Designing a minibinder against a Mason-Pfizer monkey virus RNase H domain

The target is the RNase H type-1 domain of the Mason-Pfizer monkey virus Gag-Pro-Pol polyprotein.

Target sequence: LNNALLVFTDGSSTGMAAYTLTDTTIKFQTNLNSAQLVELQALIAVLSAFPNQPLNIYTDSAYLAHSIPLLETVAQIKHISETAKLFLQCQQLIYNRSIPFYIGHVRAHSGLPGPIAQGNQRADLATKIVAS

Starting binder sequence: NTKEERRRQLAKPYDEMHEFKMEGLEKRLRQLRAALANSSSPAERRRILAKMRKAKRAMKMAIRLHREAMEAL

Modelled complex:
Amino acid sequence: LNNALLVFTDGSSTGMAAYTLTDTTIKFQTNLNSAQLVELQALIAVLSAFPNQPLNIYTDSAYLAHSIPLLETVAQIKHISETAKLFLQCQQLIYNRSIPFYIGHVRAHSGLPGPIAQGNQRADLATKIVAS
Amino acid sequence: NTKEERRRQLAKPYDEMHEFKMEGLEKRLRQLRAALANSSSPAERRRILAKMRKAKRAMKMAIRLHREAMEAL
Repeated sequence: LNNALLVFTDGSSTGMAAYTLTDTTIKFQTNLNSAQLVELQALIAVLSAFPNQPLNIYTDSAYLAHSIPLLETVAQIKHISETAKLFLQCQQLIYNRSIPFYIGHVRAHSGLPGPIAQGNQRADLATKIVAS
Repeated sequence: NTKEERRRQLAKPYDEMHEFKMEGLEKRLRQLRAALANSSSPAERRRILAKMRKAKRAMKMAIRLHREAMEAL
């Protein structure tokens, strides 16, 4: 998206969620023990924090990058699992936005958490191609 | 065995995310089928059919994403 806020999300299996804006990293502890769910919590935090700004969001999870856009088409259901609550929360945030967002996949190069790592690597994360 | 138990724990969030998406998409298709049955306008029917195709494509994508996640464990 043009003129959109650039945000990188990350989540660790220890429960630490983070998102990075330019030179600022916001991090917070969750009680989740799955890196995928922790990263989903970071995404929820981004959508909650910037409800009225266009967003370009990047994650190192291909699963989330491709799953989250599908939530627009998914009918709202009630579900009791912890994961369903997070997807429902994310879905409600998306439904309530009047401003567009983009979510894309970036590959981690060094194994360091992008949004937790200090400094000047954020642009590099968006463009890196990493051999497996 | 501990190896199988670890794989089940790693798979659990993916299974739950997959079930959420599939249940919601099946509900969406039920809603669209009901709307199609009540439609009297060719233009309205065309829009509903397009939404049904989009929901079916989303189901195919969700299935692919789940398969790929399970293969990566």

Every structure here, and every verdict on whether a replacement strengthens, weakens or maintains binding, is computed rather than measured.

Problem. In the binder's first helix, Q9 has no lasting contact with the target, and H18 only grazes target Y63. What do the replacements Q9I and H18N do?

Solution. The calculation is essentially indifferent, so the starting design remains the current lead. I9 finds no steady partner and N18 still just brushes Y63, which may explain the tie.

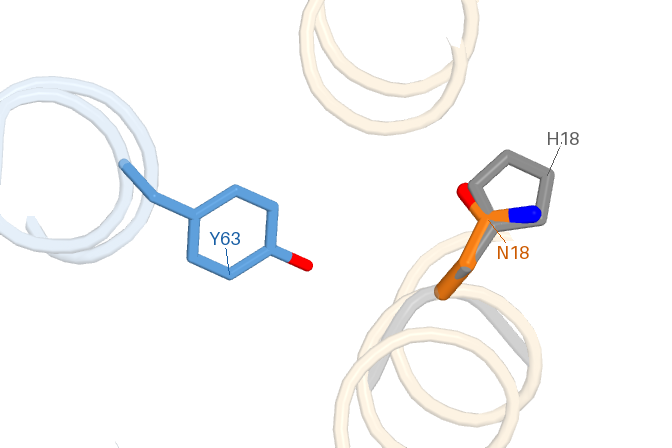
H18N beside target Y63, with the old side chain gray, the new one orange and the target blue. Only one of the repeated predictions is pictured each time, with dashes for its possible hydrogen bonds; the text follows the consensus of the predictions, so the two can differ.

Problem. Further along that helix, binder G24 forms a backbone-to-backbone hydrogen bond with target A75, L25 rests against target T73 and V74, and Q31 skims A75. How does a design with G24I, L25Y and Q31F fare?

Solution. It is strongly disfavored, and the current lead stays. The binder cannot be placed reliably, so its new contacts are unknown. Glycine has no side chain, and isoleucine may keep the backbones apart, though the other replacements could also contribute.

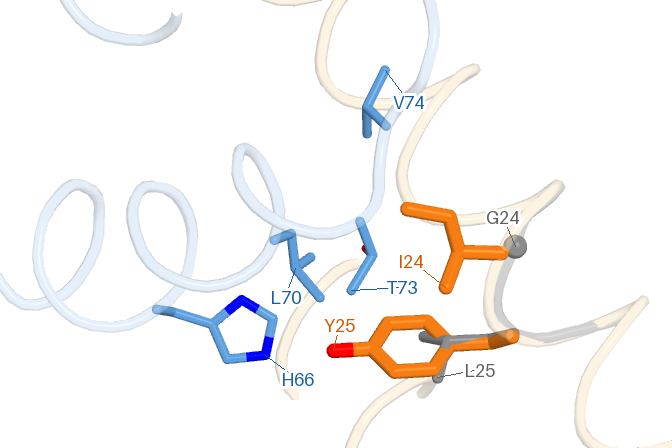
L25Y and G24I near target H66, L70, T73 and V74, with the old binder overlaid on the new pose.

Problem. Binder A58, in the second helix, lightly touches target L70 and T73. What happens when A58Q is paired with G24L, at the glycine bonded to target A75?

Solution. The calculation heavily disfavors the pair, and neither is kept. Again no trustworthy binding arrangement emerges. Added bulk at position 24 is the shared suspect.

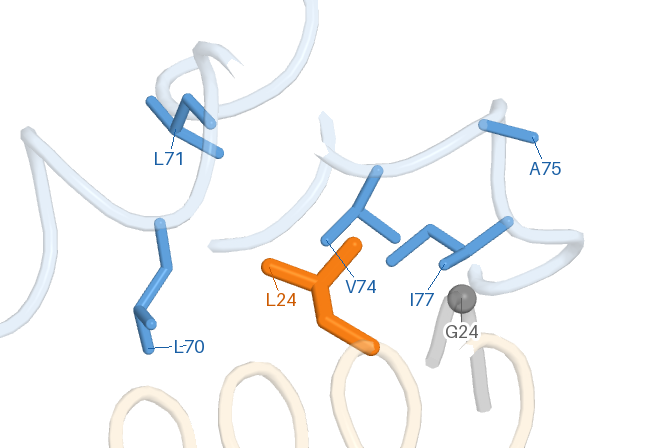
G24L among target L70, L71, V74, A75 and I77.

Problem. Binder A69, in the second helix, lies against target Y63, while G24 and L25 meet the target stretch from T73 to A75. What comes of G24V, L25F and A69T?

Solution. This design falls far behind the current lead and is dropped. Its placement is too uncertain for contacts to explain the result, although even valine may be too large at position 24.

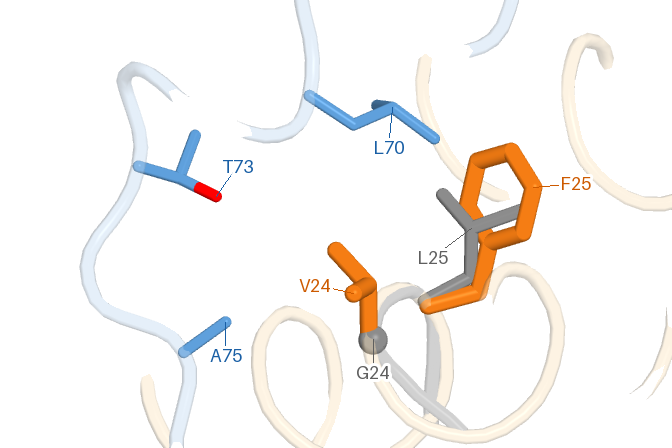
G24V and L25F near target L70, T73 and A75, with the old binder overlaid on the new pose.

Problem. Binder K21, in the first helix, hydrogen-bonds to target Y63 and S67 and leans on S67 and F87. How does K21M do together with G24V, opposite target A75?

Solution. The combination is disfavored by a wide margin, leaving the current lead in place. M21 contacts target L70, L71 and F87, and V24 contacts target V74 and I77. However, the hydrogen bonds at both positions disappear, and binder F20 loses target L71 and L88. The new nonpolar contacts seem to come at the cost of the surrounding fit.

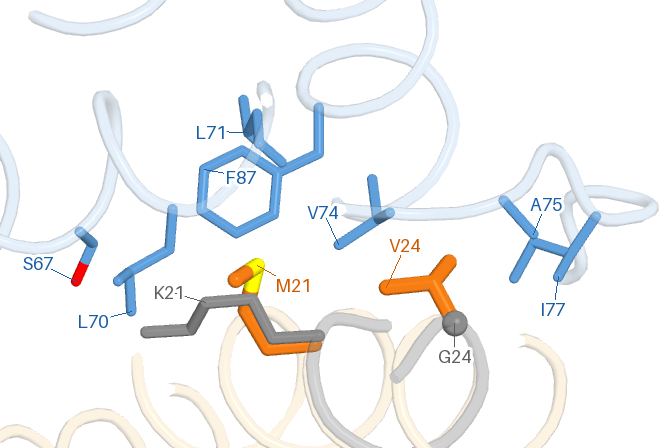
K21M and G24V with target S67, L70, L71, V74, A75, I77 and F87.

Problem. Binder M61, in the second helix, touches target L70. What if M61I accompanies K21L, which replaces the lysine bonded to target Y63 and S67?

Solution. The calculation favors this design, and it becomes the current lead. L21 retains target F87 without the hydrogen bonds, I61 retains L70, and binder A69 slips away from Y63. No added contact explains the gain. Leucine may suit the aromatic F87 because it avoids partly burying a charge, but M61I could share the credit.

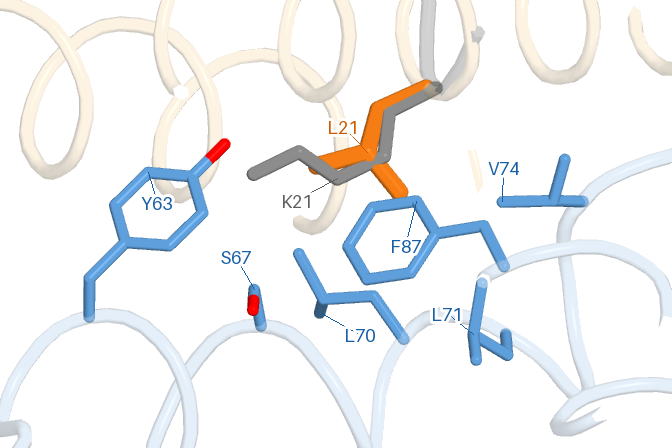
K21L with target Y63, S67, L70, L71, V74 and F87.

Problem. In the binder's first helix, Q9 lacks a steady partner, P13 sits against target L37, and E23 against target I77. What is the effect of Q9I, P13T and E23T?

Solution. The design is slightly favored, and all three replacements enter the current lead. I9 now meets target N33 and S34, T13 keeps L37 while hydrogen-bonding to S34, and T23 stays on I77. Binder L10 also reaches target Q36. Since Q9I made no steady contact earlier, removing the helix-distorting proline may help this end settle onto the target.

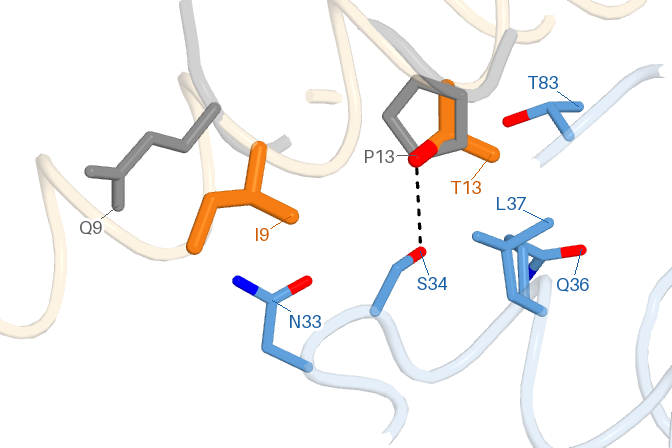
P13T and Q9I with target N33, S34, Q36, L37 and T83.

Problem. Binder M17, in the first helix, contacts target Q36, Y63, T83 and F87, while its neighbor H18 grazes Y63. How do M17A and H18N compare with the current lead?

Solution. They are favored by a small margin and carried forward. A17 keeps Y63 and F87, N18 remains peripheral, and binder E16 gains contact with target S81. Alanine is small and forms helices readily, which may help this segment seat, though its effect is not isolated.

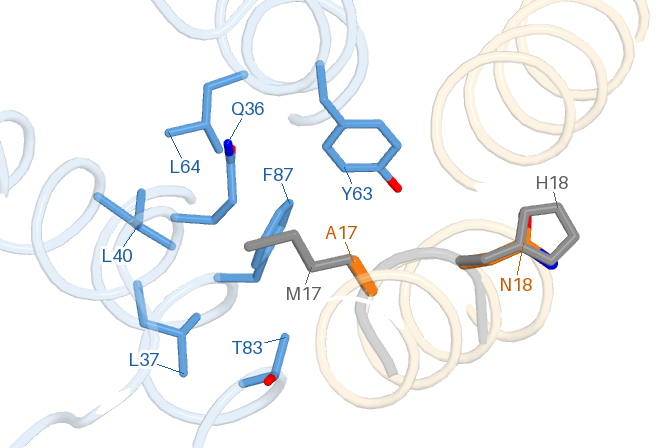
M17A and H18N with target Q36, L37, L40, Y63, L64, T83 and F87.

Problem. Binder F20 nestles among target L71, I77, A84, F87 and L88. On either side, A17 touches target Y63 and F87, and T23 touches I77. What do A17M, F20W and T23L bring?

Solution. The calculation disfavors them, so the current lead stands. M17 regains target Q36 and T83, W20 adds target V74 and H79, and L23 also reaches H79, while binder E16 loses target S81. More contact need not mean a better fit, and the larger side chains together may crowd this surface.

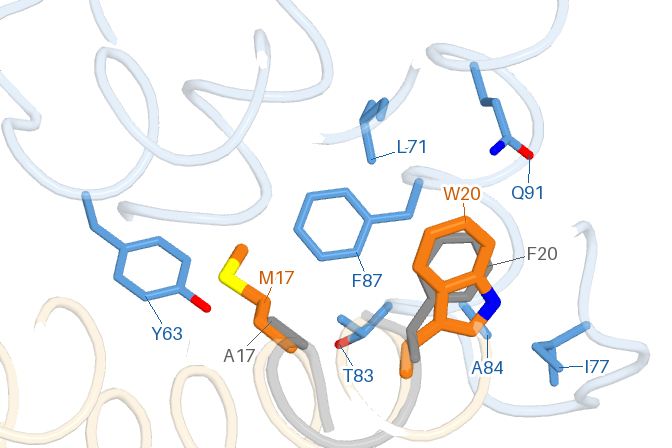
F20W and A17M with target Y63, L71, I77, T83, A84, F87 and Q91.

Problem. Binder I9 lies on the target loop at N33 and S34, and L10 on target Q36. Does going polar with I9R and L10S matter?

Solution. Predicted binding is about unchanged, and the replacements are not adopted. R9 touches N33 and hydrogen-bonds to its backbone, while S10 hydrogen-bonds to Q36. This polar edge appears to accept hydrogen bonding and nonpolar contact about equally.

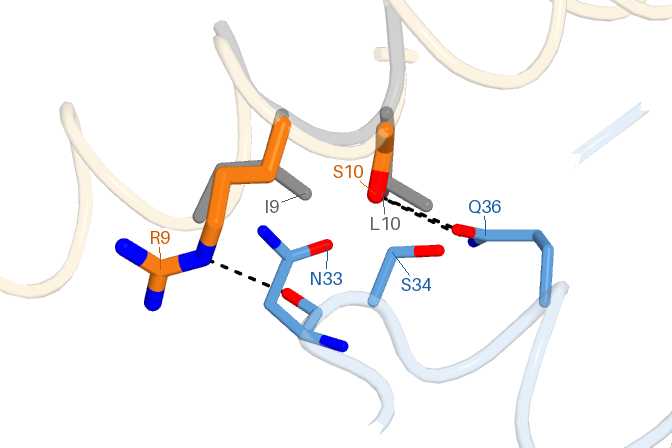
I9R and L10S with target N33, S34 and Q36.

Problem. Binder Y14 hydrogen-bonds to target Q36 and rests on Q36 and Y63. Binder K27 touches target A75 and bonds to the backbone of Q76, while L65, in the second helix, covers target Y63, H66 and S67. What follows from Y14L, K27F and L65W?

Solution. This set is disfavored and left behind. L14 keeps only Y63, F27 lies on target A75 and I77, and W65 shifts to target A62, Y63 and H66. The hydrogen bonds from positions 14 and 27 vanish, as does that between binder T13 and target S34. Losing these polar links is a plausible cause, although the bulky tryptophan may matter too.

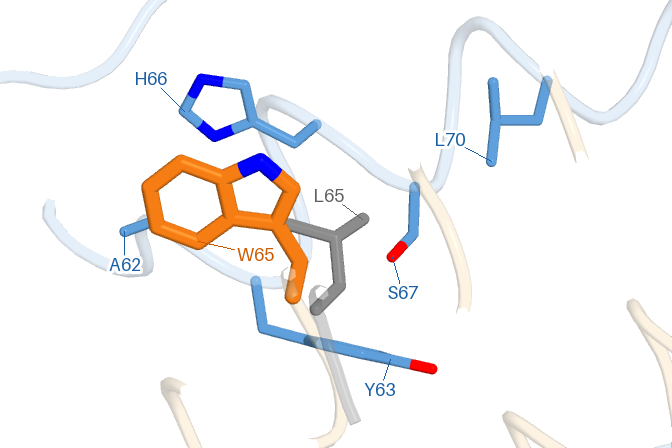
L65W with target A62, Y63, H66, S67 and L70.

Problem. In the first helix, binder T23 touches target I77, and R28 lies along target A75 while hydrogen-bonding to the backbone of T73. How do T23V and R28V fare?

Solution. They are probably disfavored, and the current lead is retained. V23 keeps I77, and V28 contacts target V74 and A75. Valine's side chain cannot donate a hydrogen bond, so the lost link to T73 may account for any decline.

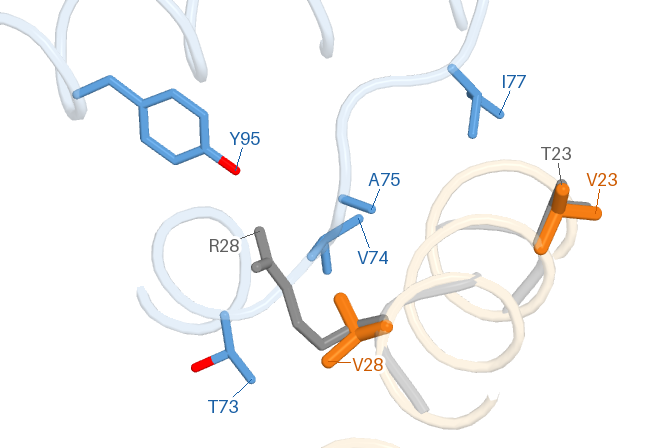
R28V and T23V with target T73, V74, A75, I77 and Y95.

Problem. Binder K54, in the second helix, forms a salt bridge with target E72, and I9 meets target N33 and S34. What happens with I9N and K54L?

Solution. The calculation finds little difference, and the current lead carries on. N9 touches N33 and bonds to its backbone, L54 hardly reaches target T73, and binder N1 gains a hydrogen bond to the backbone of target S13. Either the salt bridge contributes little or the new bonds offset its loss.

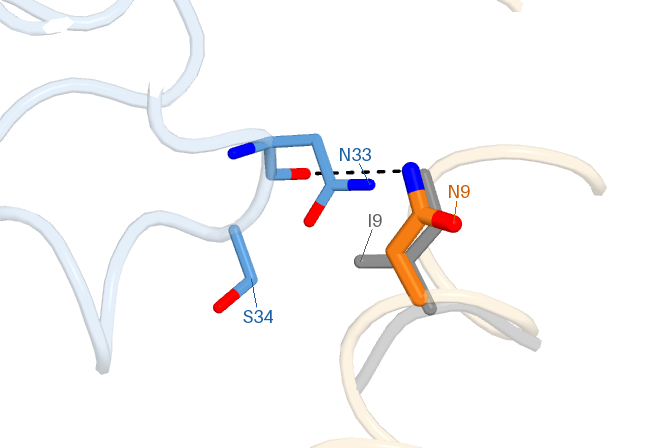
I9N with target N33 and S34.

Problem. Binder A69 now only brushes target Y63, and G24 still bonds to the backbone of target A75. What does A69T do alongside G24M, which brings a flexible, unbranched side chain?

Solution. The design is sharply disfavored and set aside. T69 contacts Y63, and M24 contacts target L71, E72, V74 and I77, but its backbone bond to A75 is absent. Binder L21, T23 and L25 lose target F87, I77 and T73, respectively. Making room for methionine apparently disturbs its neighbors.

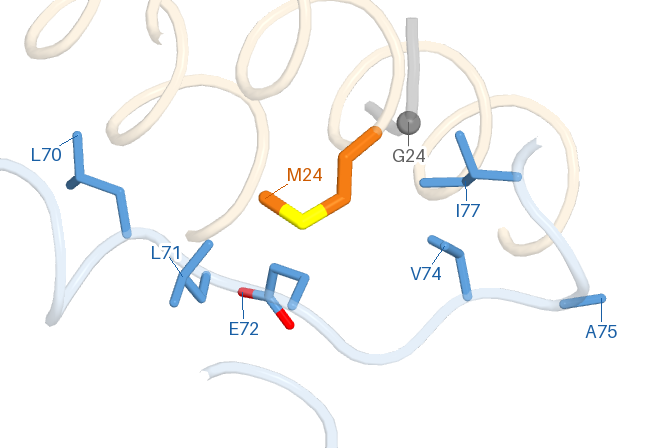
G24M with target L70, L71, E72, V74, A75 and I77.

Problem. Binder I9 rests on target N33 and S34, and G24 pairs with target A75. What about the polar replacements I9Q and G24K?

Solution. The calculation strongly disfavors them and yields no dependable placement, so neither is kept. Position 9 has tolerated varied residues, including the original glutamine, which points to lysine at position 24 as the likelier cause.

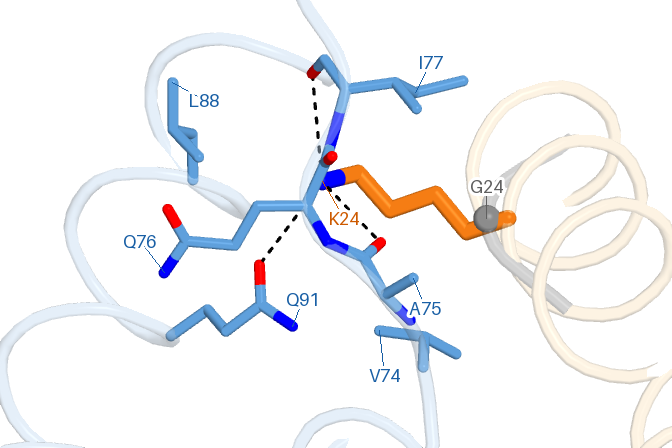
G24K with target V74, A75, Q76, I77, L88 and Q91.

The best design carries Q9I, P13T, M17A, H18N, K21L, E23T and M61I. The calculation favors it greatly over the start and predicts its interface with confidence.

Final binder sequence: NTKEERRRILAKTYDEANEFLMTGLEKRLRQLRAALANSSSPAERRRILAKMRKAKRAMKIAIRLHREAMEAL

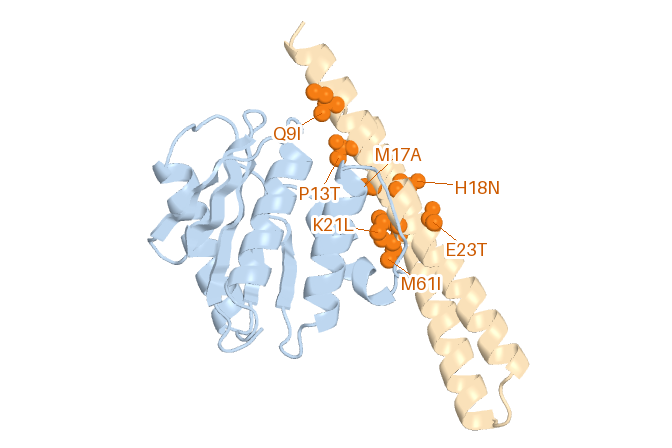
The final complex, with the target pale blue, the binder pale orange and the side chains that differ from the start as orange spheres.

Above all, the predictions favor glycine at binder position 24, where the first helix meets the backbone of target A75. Every design with isoleucine, leucine, valine, methionine or lysine there is strongly disfavored. Each also has other replacements, but the pattern suggests there is no room for a side chain.

Around that glycine, the predictions favor a nonpolar face of moderate bulk. Binder F20 sits among target L71, I77, A84, F87 and L88, flanked by a small A17 and an uncharged L21 on F87. Binder T23 covers target I77, and L25 covers target T73 and V74. From the second helix, I61 meets target L70 and L65 meets target Y63, H66 and S67.

Toward the edges, the favored design has side chains that hydrogen-bond: binder T13 to target S34, Y14 to Q36, E16 to T83, and K27 and R28 to the backbones of Q76 and T73. Binder positions 9, 10, 18 and 54 appear more permissive. The predictions argue against replacing G24, enlarging positions 17, 20 and 23 together and, more tentatively, trading the hydrogen bonds at 14, 27 and 28 for purely nonpolar contact.